Our target was an acylphosphatase from Opitutae, a small enzyme that hydrolyses acyl phosphates. The site lay across helices and their adjoining loops, where a hydrophobic patch was bordered by charged side chains.

Here is the target's sequence: MADTDTFFLRVLFDGRVQGVGFRWSTLTVAKDFAITGFVKNLPDGKVELHAEGEEIVVRAFLEALRSKMALFVEGCQVVEERAPQRYEDFSIAY

And here is the nanobody we started from: QVQLQESGGGLVQPGGSLRLSCAASGLTSSLLLMSWYRQAPGKERELVATTALRIDVTQYADSVKGRFTISRDNAKNTVSLQMNSLKPEDTAVYYCNLRRFKGLSSTEYWGQGTQVTVSS

Predicted complex (target, then binder):
């Protein structure tokens, strides 16, 4: 249990977050962090992010992404948990 | 190669303060976590505090929260640990640790340590 659990964030971004290259920017930022997960546009206009890995690394990733996209994001809802790893890479999902 | 040099340890009375520093050289452009660990005689090495060098995130062990503050000086590639309200149980050798990430893997580098002694 403990050696397979990872820190997990599910984040919902709202604002001018679709149609502005948000998902591609997320993928670009993710390349510099040891995380797995996905980023996805939602039908309601929000962007959903899943990120997992070591806690300090995942938090650093989110902070880097929020800083890069600050002009587009109006709100950010974060759910945290510890759970077994779910993803093997980081990708754009549809 | 990456080298880490700790400084700032010493003898202090309970309730006192010390500031540790860790200077890093040979750094590359990758995600870097810098941490302080400590090891008391007969005990396992334990994490004290961690920060990312270019990103404003930190974590602390519960036993030091509110008393210790980790900080960065990016111009000098230096990480410091301000230790306030010191207790005898904080007595240990304090080690600087750096983790460098490459994909999903990491490499660790350790300093030689600096002694902190808190005695009445």
């Amino acid at each position: 249990m403990a050696d397979t659990d990872t820190f997990f964030l599910r984040v919902l971004f709202d604002g001018r977050v679709q149609g502005v290259g948000f998902r591609w920017s997320t993928l670009t930022v993710a390349k510099d962090f040891a995380i797995t997960g996905f980023v996805k546009n939602l039908p309601d206009g929000k962007v959903e992010l899943h990120a997992e890995g070591e806690e300090i690394v995942v938090r650093a990733f989110l902070e880097a992404l929020r800083s890069k996209m600050a002009l587009f994001v109006e709100g950010c809802q974060v759910v945290e948990e510890r759970a077994p790893q779910r993803y093997e890479d980081f990708s754009i999902a549809y | 190669q990456v080298q880490l040099q700790e400084s700032g340890g010493g003898l202090v009375q309970p309730g006192g303060s010390l500031r540790l520093s860790c200077a890093a050289s040979g750094l590359t452009s990758s995600l870097l976590l810098m941490s302080w660990y400590r090891q008391a005689p007969g005990k396992e090495r334990e994490l004290v505090a961690t920060t990312a060098l270019r990103i404003d995130v930190t974590q602390y062990a519960d036993s030091v929260k509110g008393r210790f503050t980790i900080s960065r000086d990016n111009a000098k590639n230096t990480v410091s640990l301000q230790m306030n309200s010191l207790k005898p149980e904080d007595t240990a050798v304090y080690y600087c640790n750096l983790r460098r990430f490459k994909g999903l893997s990491s490499t660790e580098y350790w300093g030689q340590g600096t002694q902190v002694t808190v005695s009445s």

Every structure and every effect on binding that I'll describe was computed, and none was measured.

At the start, the binder's CDR1 rested Leu31 on target Phe33 and Leu33 on target Ile56. From CDR2, Ile55 lay against the target's Phe33, Ala60 and Glu63, Val57 against its Ile56, Arg59 and Ala60, and Gln59 against its Ile56. In CDR3, Arg99 formed a salt bridge with target Glu54, Phe101 covered target Ala34 and Val57, and Leu104 lay along target Ala34, Ile35 and Thr36.

The first mutant combined p.Leu33Arg, p.Thr50His and p.Asp56Glu, and predicted binding was greatly reduced. The binder could no longer be placed with confidence. Its Leu33 had sat on target Ile56, while its Thr50 and Asp56 had only grazed target Ile56 and Glu63, respectively. A charged arginine probably made a poor neighbour for isoleucine, but the three effects could not be separated.

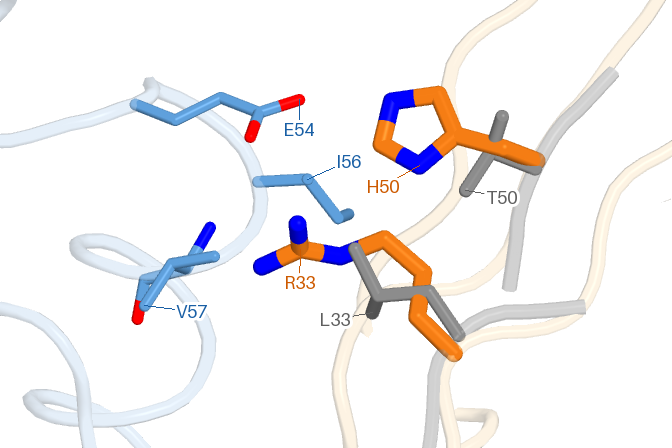
Here are p.Leu33Arg and p.Thr50His laid onto the earlier pose near target Glu54, Ile56 and Val57, with old side chains gray, new ones orange and target residues blue. In every panel, a dashed line is a polar contact in that particular model; some don't hold up in repeat predictions, and the text doesn't count them.

With p.Leu33Gly alone, modelled association was strongly disfavored relative to the starting design. The side chain that had met target Ile56 was gone, and no reliable pose remained. Glycine also loosens a backbone, so I would infer that this leucine supplied hydrophobic contact, support for CDR1, or both.

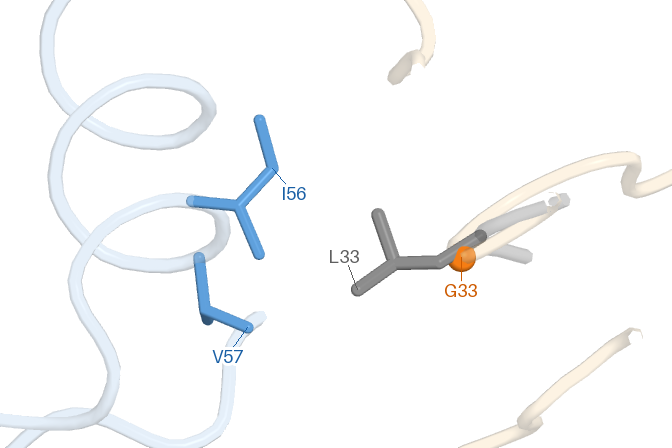
The mutation p.Leu33Gly is overlaid on the earlier pose, beside target Ile56 and Val57.

Under p.Leu31Ile, p.Leu33Trp and p.Phe101Asp, predicted affinity fell steeply, again without a convincing complex. These binder positions had covered target Phe33, Ile56, Ala34 and Val57. Tryptophan may have been too bulky, and aspartate would have brought a charge to a nonpolar surface, where shedding its water is costly.

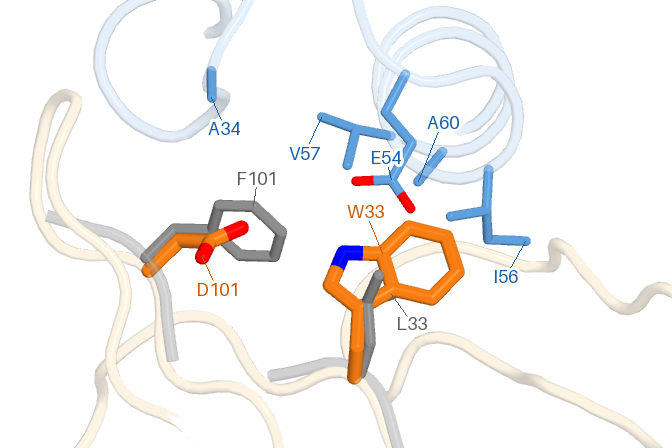
Target Ala34, Glu54, Ile56, Val57 and Ala60 appear with p.Leu33Trp and p.Phe101Asp, placed on the earlier pose.

After p.Gln59Phe, p.Arg99Tyr and p.Phe101His, computed binding was much weaker. There was no trustworthy pose to inspect, but tyrosine could not have kept the salt bridge to target Glu54, and histidine offered a more polar ring to target Ala34 and Val57. The glutamine that had touched target Ile56 was gone too. The starting design stayed in place.

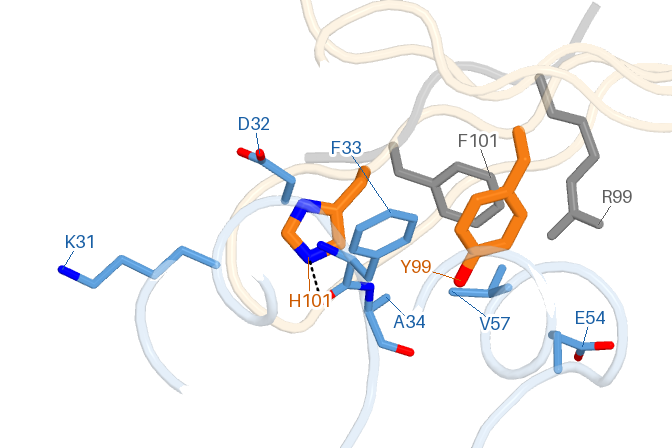
This view shows p.Phe101His and p.Arg99Tyr with target Lys31, Asp32, Phe33, Ala34, Glu54 and Val57.

For the binder carrying p.Leu31Phe, p.Asp56Asn and p.Leu104Arg, predicted association was favored over the start, making it the best design so far. Binder Phe31 kept the contact with target Phe33 and also reached target Val57 and Ala60, as a broader hydrophobic side chain might. Binder Arg104 exchanged leucine's packing for a hydrogen bond to the backbone of target Ile35, while binder Asn56 still only brushed target Glu63. The ring's extra reach is an attractive explanation, although it was never tested alone. All three mutations were carried forward.

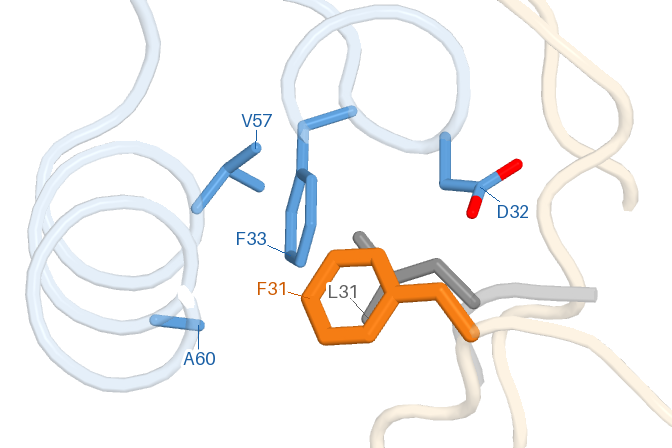
Here is p.Leu31Phe among target Asp32, Phe33, Val57 and Ala60.

Under p.Leu33Val, p.Gly103Gln and p.Arg104Lys, expected affinity moved downward. The binder's shorter Val33 lost target Ile56, its Lys104 made no lasting contact in place of the hydrogen bond, and its Gln103 merely skimmed target Ala34. Binder Phe31 also traded target Val57 and Ala60 for target Asp32. Binder Phe101 picked up target Phe33 and Ala60, apparently without making up the loss.

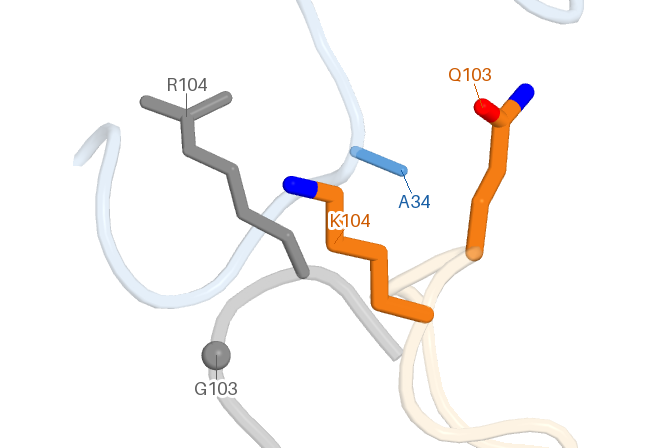
With the old binder laid onto the new pose, p.Gly103Gln and p.Arg104Lys appear by target Ala34.

Binding after p.Gly103Phe was predicted to be essentially unchanged, so the mutation was not kept. Glycine had lightly touched the target from Lys31 to Ala34, whereas phenylalanine made a hydrogen bond with target Lys31. But that bond joined two backbones, and the ring itself seemed to add little.

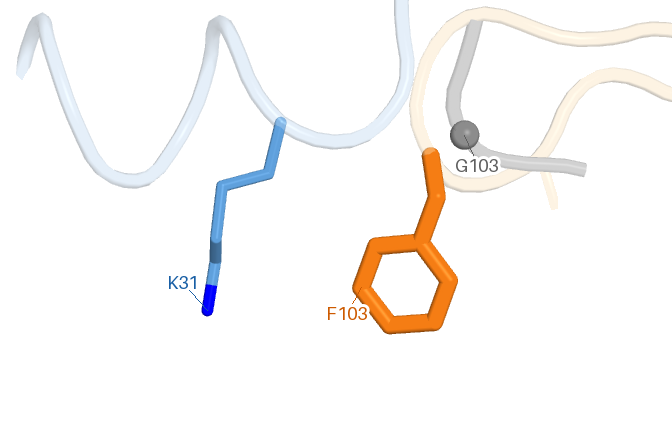
This is p.Gly103Phe beside target Lys31.

With p.Asn56Trp, p.Val57Ile and p.Gly103Leu, modelled association was heavily disfavored relative to the best design so far. Binder Ile57 kept target Arg59, Ala60 and Glu63 but lost target Ile56, and binder Phe31 came off target Val57 and Ala60. The tryptophan hardly touched target Glu63, and the leucine made that same backbone bond to target Lys31. The binder's Ile55 and Arg104 gained target Ala64 and Phe90, respectively, which suggests that peripheral contacts could not replace central ones.

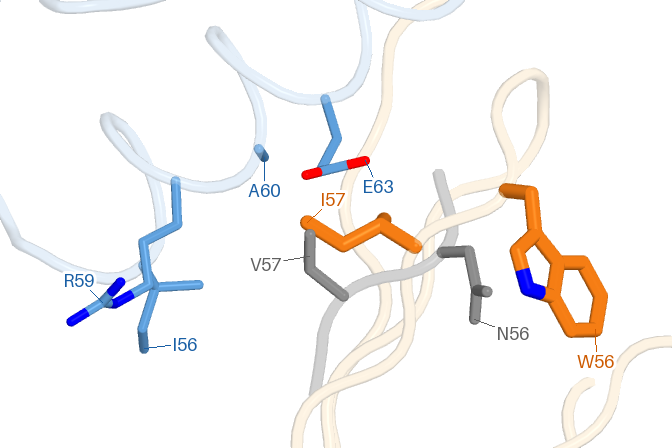
Target Ile56, Arg59, Ala60 and Glu63 are drawn with p.Val57Ile and p.Asn56Trp.

Under p.Phe31Glu, p.Leu33Phe and p.Asn56Met, computed affinity dropped sharply, and no dependable pose emerged. Glutamate put a charge where a ring had covered target Phe33, Val57 and Ala60, and the new phenylalanine may have crowded target Ile56. Either could have hurt, and I cannot rule out the methionine.

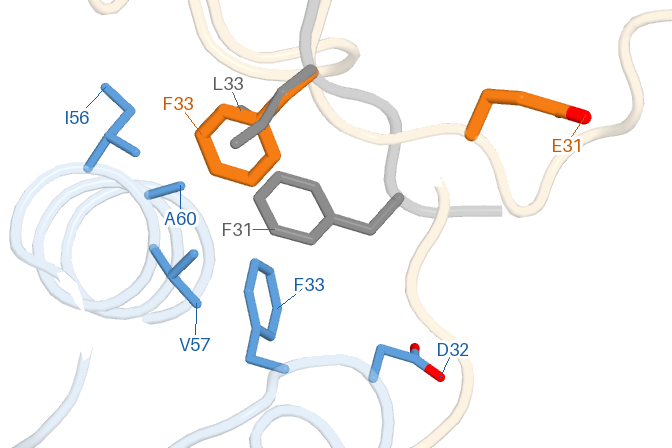
Here p.Phe31Glu and p.Leu33Phe are set on the earlier pose with target Asp32, Phe33, Ile56, Val57 and Ala60.

After p.Glu108Asp, predicted binding stayed about the same, and glutamate was retained. This mutation shortened a CDR3 side chain while preserving its charge, and neither version held any steady contact with the target.

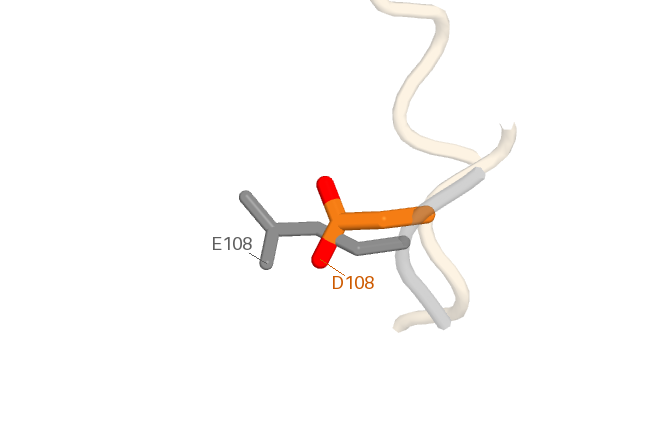
This shows p.Glu108Asp, with no target residue near enough to draw.

For the mutant with p.Leu32Ile, computed association was favored over the best design so far, and the mutation was carried forward. Neither side chain at this CDR1 position consistently touched the target, so the contacts did not explain the gain. Isoleucine branches closer to the backbone and might have steadied the binder's neighbouring Phe31 and Leu33, but that is conjecture.

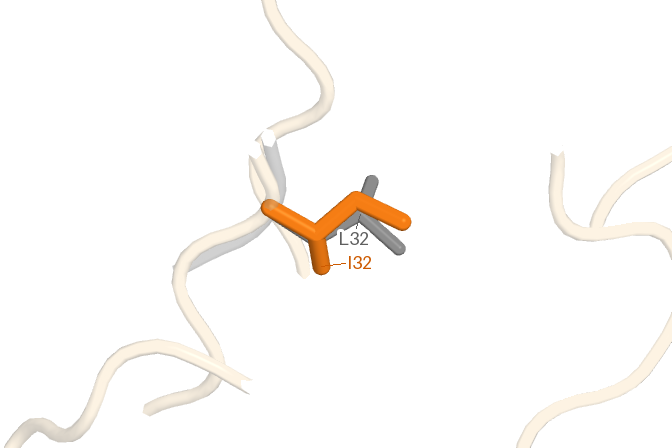
Here is p.Leu32Ile, too far from the target for any of its residues to appear.

Under p.Ser29Pro, p.Thr58Ala and p.Arg104Leu, expected affinity hardly moved, and none was kept. Binder position 29 still had no stable contact, and position 58 still just grazed target Ile56. The leucine lay against target Ala34, replacing arginine's hydrogen bond to target Ile35. So that bond was probably dispensable, at least in this combination.

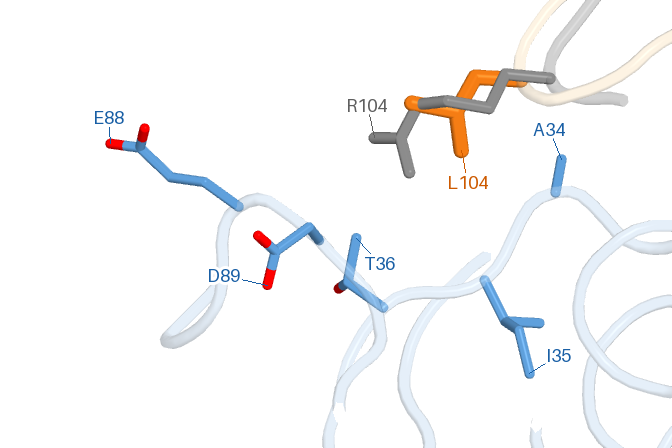
This view places p.Arg104Leu beside target Ala34, Ile35, Thr36, Glu88 and Asp89.

Binding after p.Ser30Gly, p.Gln59Leu and p.Arg100Leu was predicted to improve, and this mutant became the best design so far. Where glutamine had met target Ile56, binder Leu59 lay against both target Glu55 and Ile56, and binder Thr50 now settled onto that isoleucine too. A more hydrophobic surround plausibly suited it. Binder positions 30 and 100 had no persistent contact before or after, although they may have contributed indirectly.

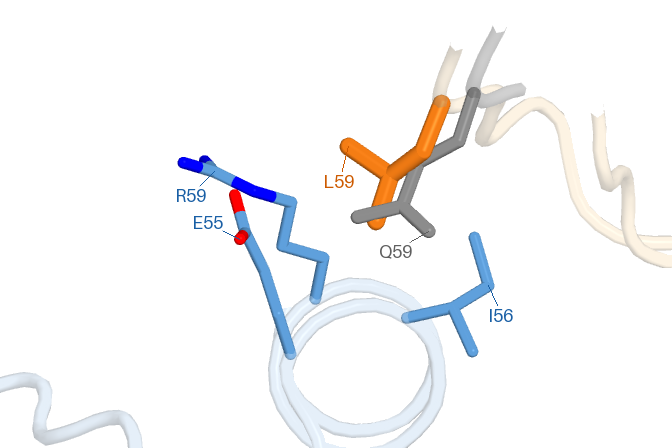
Target Glu55, Ile56 and Arg59 accompany p.Gln59Leu.

With p.Phe31Leu, p.Thr58Asn and p.Arg99Tyr, predicted association was strongly disfavored, and the pose shifted. Binder Tyr99 leaned on target Ile56, and the salt bridge to target Glu54 was gone. Binder Leu31 met target Asp32 and Phe33 but missed target Val57 and Ala60, while binder Asn58 brushed target Glu63 instead of Ile56. Some contacts formed elsewhere, but the binder's Ile55 lost target Ala60 and Glu63, and its Val57 lost target Ile56. Removing both ring and charge may have let the binder slide.

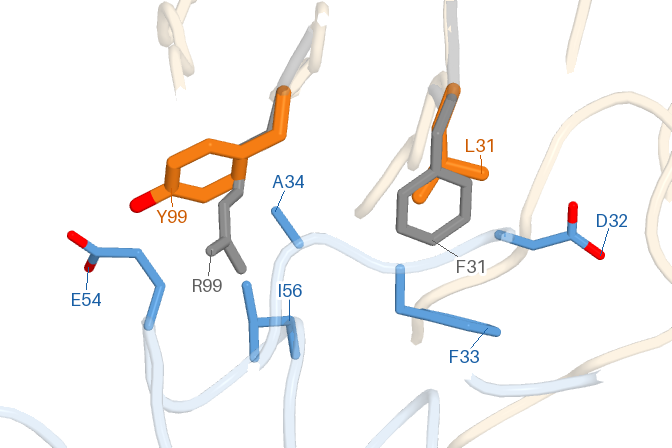
The old binder is laid onto the new pose to show p.Phe31Leu and p.Arg99Tyr with target Asp32, Phe33, Ala34, Glu54 and Ile56.

Under p.Arg99His alone, modelled affinity plunged, and the binder had no credible placement. Histidine is shorter than arginine and mostly uncharged at neutral pH, making it a poor salt-bridge partner for target Glu54. Together with both tyrosine-bearing mutants, this suggested that the position needed reach and positive charge.

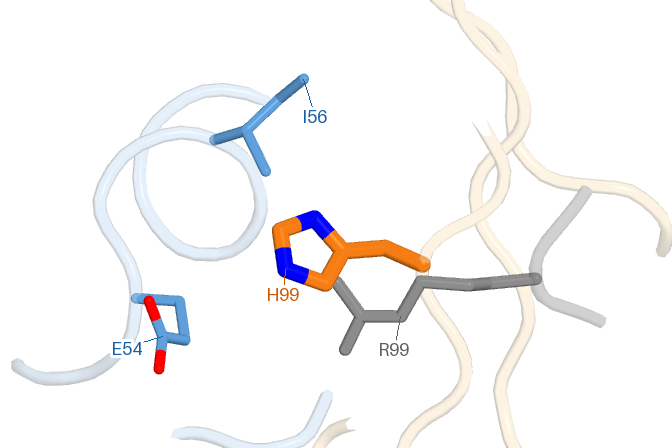
Here is p.Arg99His near target Glu54 and Ile56.

After p.Thr58Phe, p.Phe101Ile and p.Gly103His, computed binding was greatly reduced. Binder Ile101 added target Phe33 and Ala34 to phenylalanine's contact with target Val57, while the two new rings made only glancing contacts. But the pose moved. Binder Leu33 gained target Val57 and Ala60 as binder Phe31 lost both, and binder Ile55 also left target Ala60. Extra local packing seemed a poor exchange for the earlier arrangement.

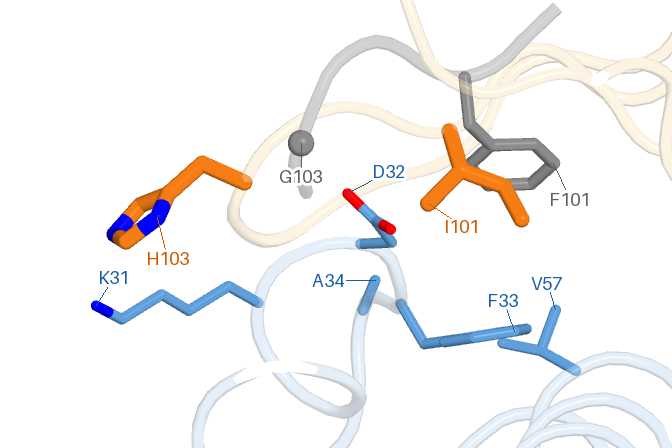
Target Lys31, Asp32, Phe33, Ala34 and Val57 are shown with p.Phe101Ile and p.Gly103His.

So the best design overall carried p.Ser30Gly, p.Leu31Phe, p.Leu32Ile, p.Asp56Asn, p.Gln59Leu, p.Arg100Leu and p.Leu104Arg. It was predicted to bind far better than the start, with a confidently modelled interface.

Here is its sequence: QVQLQESGGGLVQPGGSLRLSCAASGLTSGFILMSWYRQAPGKERELVATTALRINVTLYADSVKGRFTISRDNAKNTVSLQMNSLKPEDTAVYYCNLRLFKGRSSTEYWGQGTQVTVSS

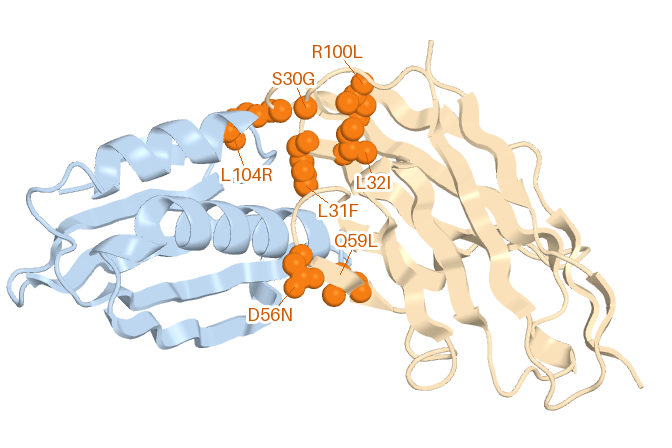
The whole final complex has the target in pale blue, the binder in pale orange and the side chains that differ from the start as orange spheres.

What, then, did this target want? The predictions favored hydrophobic cover over its Phe33, Ile56, Val57 and Ala60, with a salt bridge to its Glu54. On the binder, the clearest evidence supported a medium-sized hydrophobic leucine at 33 and a long, positive arginine at 99, since a single substitution at either undid the pose. Around them, the favored binder had aromatic rings at 31 and 101, aliphatic Ile55, Val57 and Leu59, a small Thr50, and Ile32 just outside the interface. Binder position 104 appeared to accept either arginine or leucine.

The predictions argued against shrinking or enlarging binder Leu33 and against removing the charge of binder Arg99. With less certainty, because those mutations came in groups, they also disfavored acidic side chains at binder positions 31 and 101, and combinations that drew binder Phe31 away from target Val57 and Ala60, even when new contacts appeared elsewhere.